# Designing a nanobody against a single-stranded DNA-binding protein

Target, single-stranded DNA-binding protein from Adonisia turfae: MMNQPNKRTHLIATNNTVILIGNLGDDPKTYVKNGNIFVRLSLATTDSYKDAETGAWMKRKPIWHTVFINSKSVQEYALRFKKGDRIKVTASMSYRRSTISAKGYAQTFTEAVITASRIEDASIPKAQNDAQDIA

Starting nanobody: QVQLQESGGGLVQAGGSLRLSCAASGRTSRIFPMGWFRQAPGTEREFVAAILRRNGNTYYADSVKGRFTISIDKAKNTVYLQMNSLKPEDTAVYYCAADVITDDPPGKRYWGQGTQVTVSS

Here is the predicted structure of the unmutated complex.
Amino acid sequence: MMNQPNKRTHLIATNNTVILIGNLGDDPKTYVKNGNIFVRLSLATTDSYKDAETGAWMKRKPIWHTVFINSKSVQEYALRFKKGDRIKVTASMSYRRSTISAKGYAQTFTEAVITASRIEDASIPKAQNDAQDIA
Amino acid sequence: QVQLQESGGGLVQAGGSLRLSCAASGRTSRIFPMGWFRQAPGTEREFVAAILRRNGNTYYADSVKGRFTISIDKAKNTVYLQMNSLKPEDTAVYYCAADVITDDPPGKRYWGQGTQVTVSS
Repeated sequence: MMNQPNKRTHLIATNNTVILIGNLGDDPKTYVKNGNIFVRLSLATTDSYKDAETGAWMKRKPIWHTVFINSKSVQEYALRFKKGDRIKVTASMSYRRSTISAKGYAQTFTEAVITASRIEDASIPKAQNDAQDIA
Repeated sequence: QVQLQESGGGLVQAGGSLRLSCAASGRTSRIFPMGWFRQAPGTEREFVAAILRRNGNTYYADSVKGRFTISIDKAKNTVYLQMNSLKPEDTAVYYCAADVITDDPPGKRYWGQGTQVTVSS
């Protein structure tokens, strides 16, 4: 594939897509591993529901997601955002096994990994009257 | 395409200082990080320092923290590595690197030709 582009008529379609829309809990964090820069996001998604008895809209406790960004173009764009900003993340799921060794014991666990392929600004537009008025 | 040209290497006594420069030319608007690596004979190339062009954030290998400072002049597309308190262990060929954002991930890293830094006892 990298040396010659192939026609895609022989590929079986697959999909591994997660979409998250929410607010950043902190500025994007950067770290370096083996001379490469990686970015990690903390993103809160907050579900709403309509109370069957009162009709009022209610919010559930936020769900916190850790989102990793490996693509340099997505990293560069993500660094524009700050704590509290609302973004849309298009990502894929994978799983990694981790082993912790302590006191002669090894314990293995599986972690879900969310890796972004796309970040979009999802801020809610303000009414244009705010830009015009003197209060 | 991006071209990188290093300068500023040389011979210096232990405890001394050098300043390396790396000028980027070509399609530089797509450069995301720039940085420095080094390689001593018989070793793998190792990371030294990096700077993000967008926000100026810097990153250092543990072996150089507190002694080396990376900086950037965005107008000249030039990255500098100020190396203070040099030790014989810092002797290596120093390479400038720039990562260029492409339409086809993971992007491409461009390298300079390298500049020799030699620190004598």

The site spans a target strand carrying T30 and V32, a turn at G35, a second strand carrying I37, and a helical stretch from K72 to R80. The nanobody meets it with all three CDR loops and framework residues F37 and F47. Numbering runs sequentially along each chain, without an antibody scheme.

Nothing was measured: every structure and binding effect here is a model's prediction. Each mutant is made from, and compared with, the best design so far, called the incumbent.

## 1. R54N

Binder R54, in CDR2, lies against target E76, L79 and R80, forming a salt bridge with E76 despite the like charge of R80 nearby. Assume R54N is introduced. Is binding predicted to drop?

Prediction: Yes, it is predicted to drop. The mutant has no reliable pose. Short, neutral asparagine probably loses more at E76 than it gains by easing repulsion from R80.

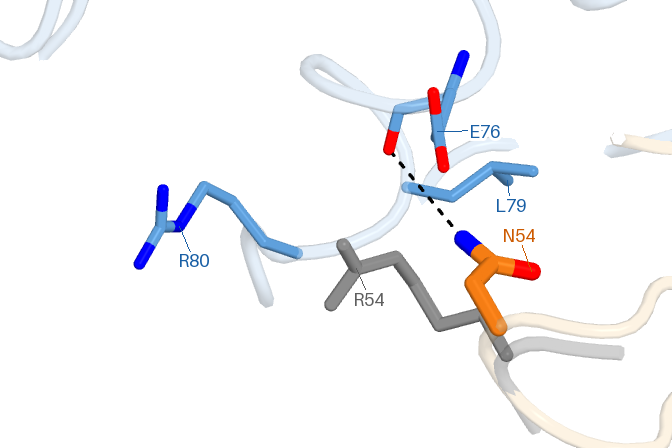
R54N beside target E76, L79 and R80, with the old side chain gray, the new one orange and target residues blue. Throughout, dashed lines are the polar contacts of just the one model drawn; a bond that most other predictions lack is treated as absent in the text.

## 2. F32G

Binder F32, in CDR1, rests on Q75, E76 and L79 of the target helix. Does F32G improve binding, or is it a liability?

Prediction: It is a predicted liability, and the model cannot place the binder with confidence. Glycine removes the ring and loosens the backbone, probably leaving this helix face uncovered.

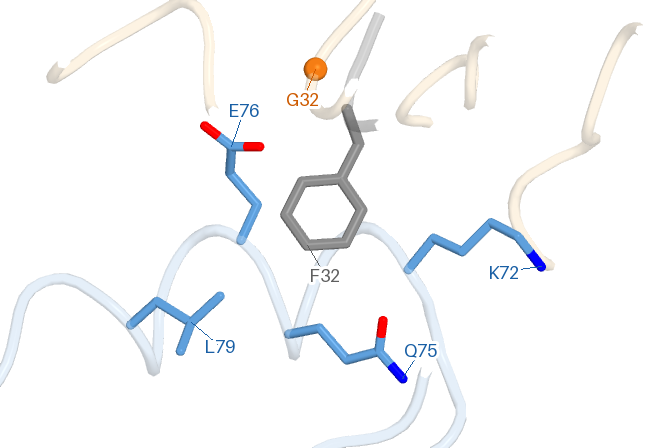
F32G with target K72, Q75, E76 and L79.

## 3. L52G/D99K

Binder L52, in CDR2, touches target I37, while D99, in CDR3, forms a salt bridge with target K72. What is the binding outcome of L52G/D99K?

Prediction: A reduction in modelled binding, with no dependable pose. Glycine gives up hydrophobic contact, and lysine puts a positive charge near K72. Either could be responsible.

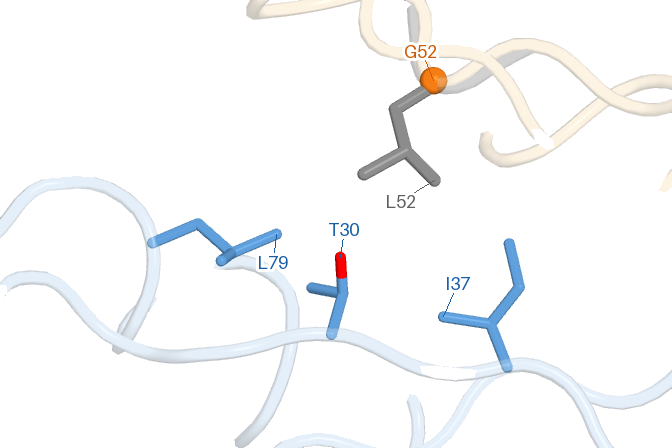
L52G, with the mutant laid onto the incumbent's pose, near target T30, I37 and L79.

## 4. I101F

Binder I101, in CDR3, sits against target K72, S73 and E76. After I101F, does the binder attach better than before?

Prediction: No, it is expected to attach less well, and its placement is uncertain. Both residues are hydrophobic, so the likely problem is shape: a broad ring may not fit where isoleucine does.

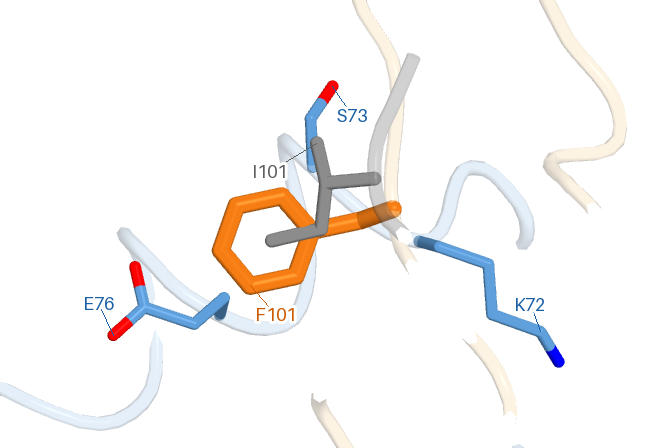
I101F with target K72, S73 and E76.

## 5. Y59H

Binder Y59, in CDR2, hydrogen-bonds to target T30 and touches T30 and V32. What does Y59H do to complex formation?

Prediction: Complex formation is predicted to be strongly favoured, and this mutant becomes the incumbent. Histidine keeps those interactions and also touches target Y31. Its smaller polar ring may fit the strand better, though the contacts change little for so large a gain.

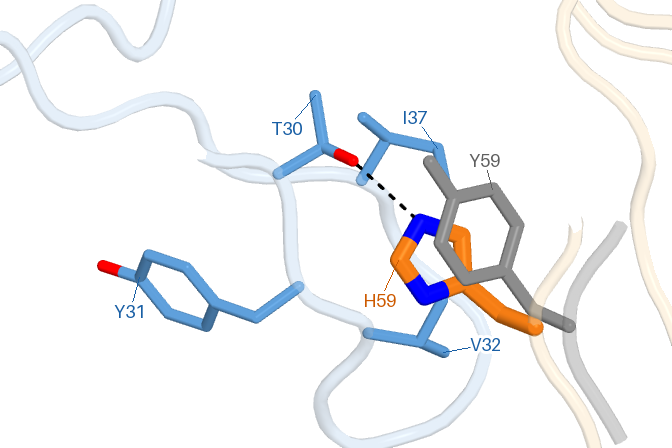
Y59H with target T30, Y31, V32 and I37.

## 6. S29G/P106D

Neither binder S29, in CDR1, nor P106, in CDR3, makes lasting contact with the target. Assume S29G/P106D is introduced. Is binding predicted to drop?

Prediction: No, it is predicted to rise, and both mutations join the incumbent. G29 stays off the target and D106 only grazes target K72. However, binder P105 now rests on target S71 and forms a backbone-to-backbone hydrogen bond with K72. Removing the neighbouring proline may let CDR3 settle there, but neither mutation can be credited alone.

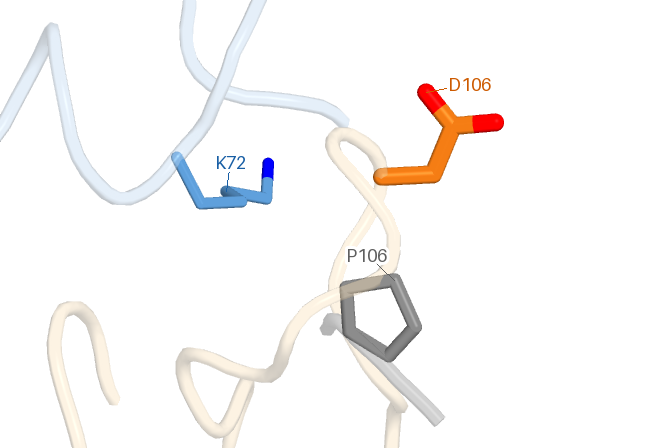
P106D near target K72, with the old binder laid onto the new pose.

## 7. R54Q/R109T

Binder R54 touches target E76 and L79 and pairs with E76's charge. Binder R109, in CDR3, hydrogen-bonds to target N36 and the G35 backbone. Does R54Q/R109T improve binding, or is it a liability?

Prediction: It is a severe predicted liability, and no trustworthy pose emerges. Glutamine cannot form the salt bridge, and threonine is probably too short to reach the turn. Their shares of the loss cannot be separated.

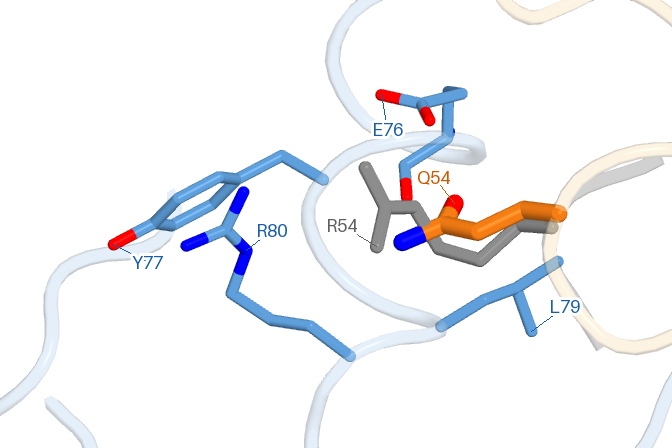
R54Q, with the mutant laid onto the incumbent's pose, near target E76, Y77, L79 and R80.

## 8. H59Y

Binder H59 hydrogen-bonds to target T30 and lies against T30 and V32. What is the binding outcome of restoring tyrosine with H59Y?

Prediction: A reduction in computed binding, so histidine stays. Tyrosine makes the same contacts, but binder L52 loses touch with target T30. The larger ring may shift CDR2. H59 lacks a steady Y31 contact in this incumbent, so that contact cannot fully explain its advantage.

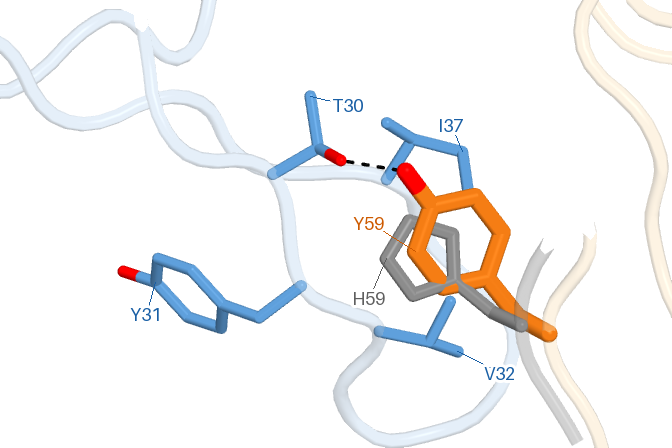
H59Y with target T30, Y31, V32 and I37.

## 9. D103S

Binder D103, in CDR3, has no persistent target contact. After D103S, does the binder attach better than before?

Prediction: No, it is expected to attach about as before, and the incumbent stands. Serine also stays clear of the target, suggesting that this charge matters little.

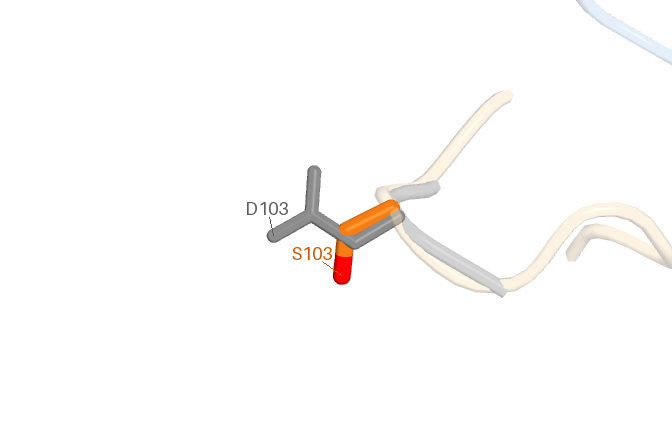
D103S, with no target residue close enough to be drawn.

## 10. P33S

Binder P33, in CDR1, lies against target I37. What does P33S do to complex formation?

Prediction: Complex formation is predicted to be favoured, and S33 joins the incumbent. Serine only brushes I37, but binder F32 now reaches target I37 and K72, and binder N57 hydrogen-bonds to target T30. A small, less rigid residue may let the loops reseat. The gain comes even though binder D99 loses its contact and salt bridge with K72.

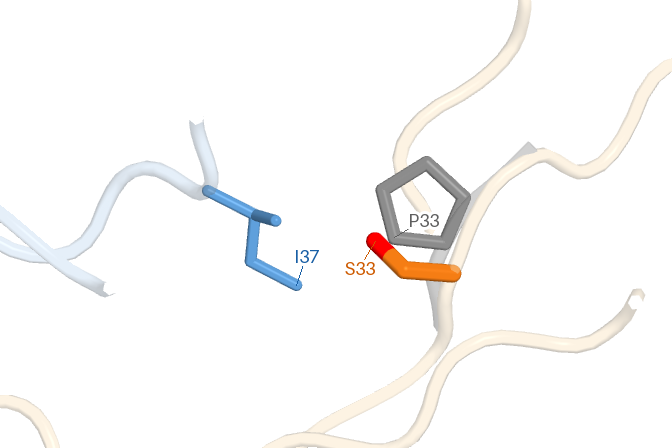
P33S beside target I37.

## 11. R54K/R109Q

Binder R54 still holds target E76 and L79, and R109 bonds to target G35 and N36. Assume R54K/R109Q is introduced. Is binding predicted to drop?

Prediction: Yes, it is predicted to drop sharply. K54 keeps the positive charge but loses the salt bridge, only skimming E76, L79 and R80. Q109 keeps the N36 bond and loses the one to G35, while binder H59 gains contact with target I37. Arginine's reach and multiple hydrogen-bond donors probably matter at one or both positions.

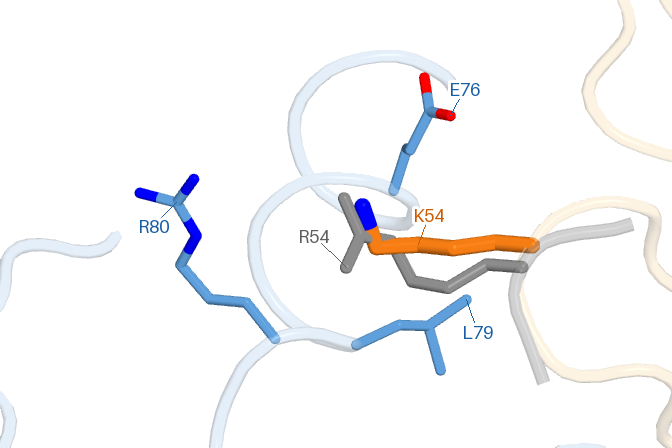
R54K with target E76, L79 and R80.

## 12. H59Y

With S33 in place, binder H59 touches target T30, Y31 and V32 and hydrogen-bonds to T30. Does H59Y improve binding here, or is it a liability?

Prediction: It is a predicted liability. Tyrosine keeps its hold on T30 and V32 but trades Y31 for I37, while binder L52 gains target L79. Histidine is preferred in every background tried, probably for its fit along the strand.

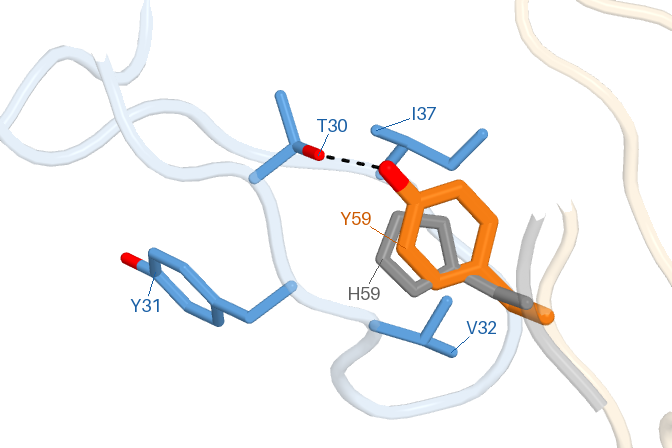
H59Y in the S33 background, with target T30, Y31, V32 and I37.

## 13. F32R/I101D

Binder F32 now spans target I37, K72, Q75, E76 and L79, and I101 touches K72, S73 and E76. What is the binding outcome of F32R/I101D?

Prediction: A large reduction in modelled binding, with no convincing pose. Charges replace two hydrophobic side chains and are probably costly to bury. Although K72 and E76 are charged, this patch seems to favour nonpolar cover. Neither mutation is tested alone.

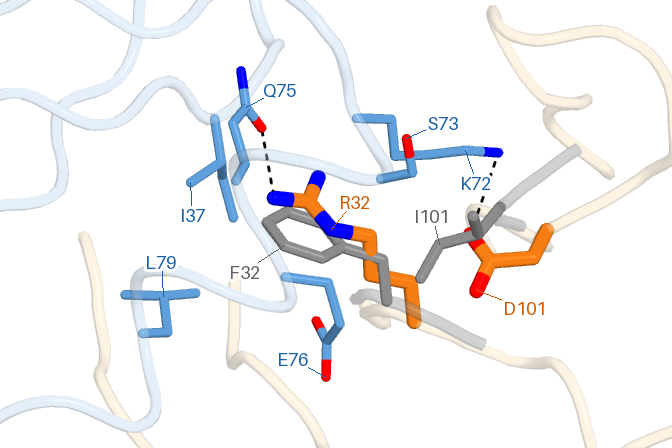
F32R/I101D with target I37, K72, S73, Q75, E76 and L79.

## 14. D106S

Binder D106 makes only glancing contact with target K72. After D106S, does the binder attach better than before?

Prediction: No, predicted binding stays about the same, and D106 is retained. Serine grazes K72 too, so attraction between aspartate and lysine seems to contribute little.

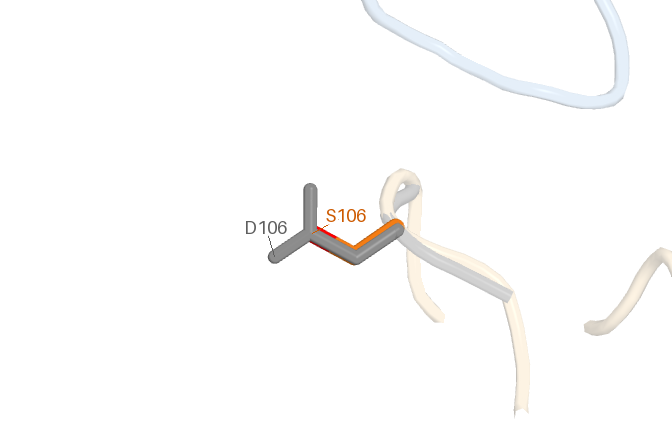
D106S, with no target residue near enough to be shown.

## 15. S33K

Binder S33 lightly touches target I37. What does S33K do to complex formation?

Prediction: Complex formation is predicted to be strongly disfavoured. Lysine lies against I37 and hydrogen-bonds to the target's G35 backbone. Binder H59 gains I37, D99 touches K72 and the D106 backbone bonds to K72, while P105 leaves target S71. The added contacts do not explain the loss; a long, charged side chain may crowd a spot better suited to a small one.

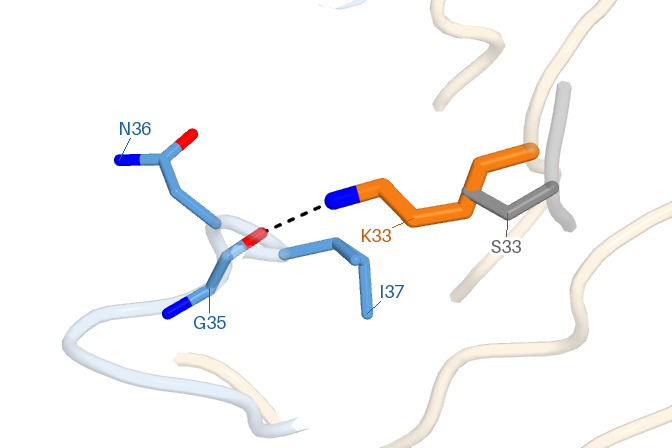
S33K with target G35, N36 and I37.

## 16. D106N

Binder D106 sits at the fringe of target K72. Assume D106N is introduced, keeping the shape but removing the charge. Is binding predicted to drop?

Prediction: No, it is predicted to stay level, and the incumbent is unchanged. Asparagine makes the same faint contact. With aspartate, serine and asparagine performing alike, any benefit at this position plausibly comes from removing proline.

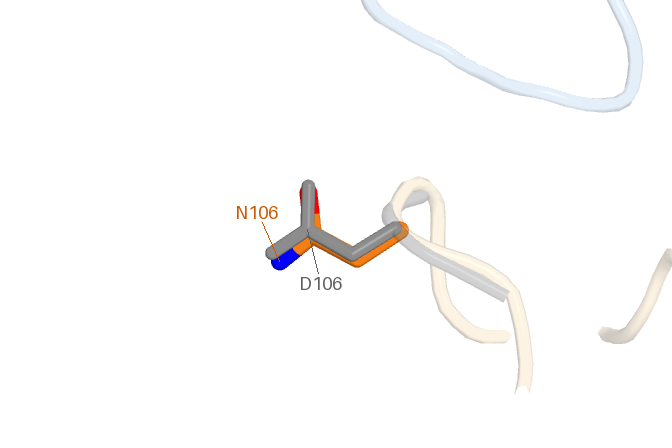
D106N, with no target residue within drawing range.

## 17. R109I

Binder R109 hydrogen-bonds to target N36 and the G35 backbone. Does R109I improve binding, or is it a liability?

Prediction: It is a predicted liability. Isoleucine loses both bonds and scarcely reaches N36. Binder L52, H59 and D99 gain contacts with target L79, I37 and K72 respectively, without making up the loss. This single mutation suggests that the turn needs a long hydrogen-bond donor.

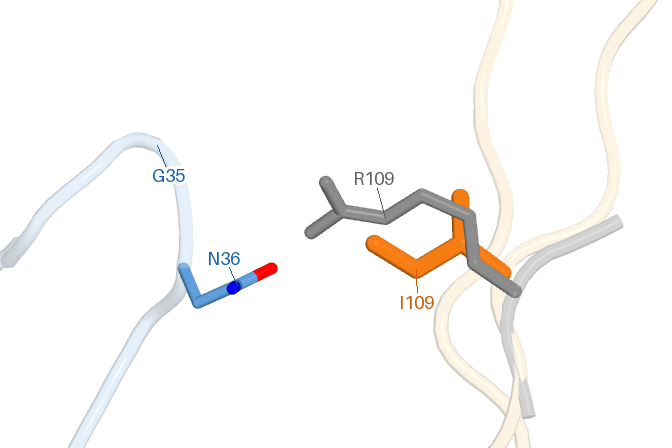
R109I with target G35 and N36.

## The final design

The best design carries S29G/P33S/Y59H/P106D. It has a confidently modelled interface and is predicted to bind far better than the starting nanobody.

Final sequence: QVQLQESGGGLVQAGGSLRLSCAASGRTGRIFSMGWFRQAPGTEREFVAAILRRNGNTHYADSVKGRFTISIDKAKNTVYLQMNSLKPEDTAVYYCAADVITDDPDGKRYWGQGTQVTVSS

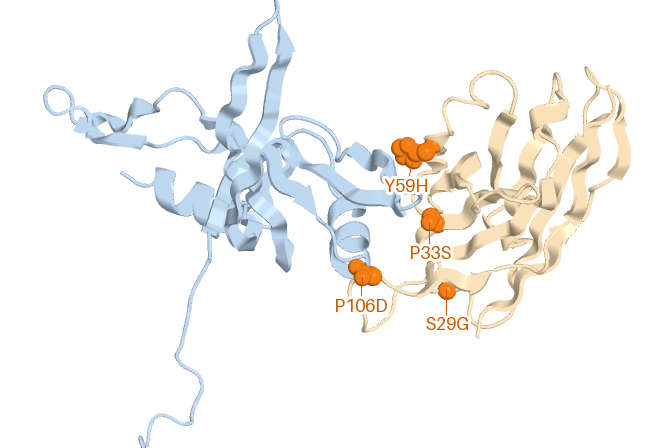
The final complex, with the target pale blue, the binder pale orange and side chains that differ from the start as orange spheres.

## What this target wants

At the target helix, the predictions favour hydrophobic cover beside a salt bridge. Binder F32 supplies an aromatic ring reaching from I37 to L79, I101 fits compactly against K72, S73 and E76, and R54 pairs with E76. Binder P105 adds contact with S71 and a backbone bond to K72.

Along the target strands, they favour histidine over tyrosine at binder position 59, with N57 also bonding to T30 and L52 touching T30 and I37. At the turn, they favour R109 bonding to G35 and N36. Framework F37 and F47 cover G35, with F47 also on V32, though neither is tested.

Binder position 33 does best with a small serine. Positions 103 and 106 tolerate the small polar replacements tried, and the final design does without the D99 salt bridge.

The predictions argue against replacing R54 or R109, stripping the ring from F32, enlarging I101, charging positions 32 and 101 together, combining L52G with D99K, or placing lysine at 33. Extra contacts alone do not ensure better predicted binding.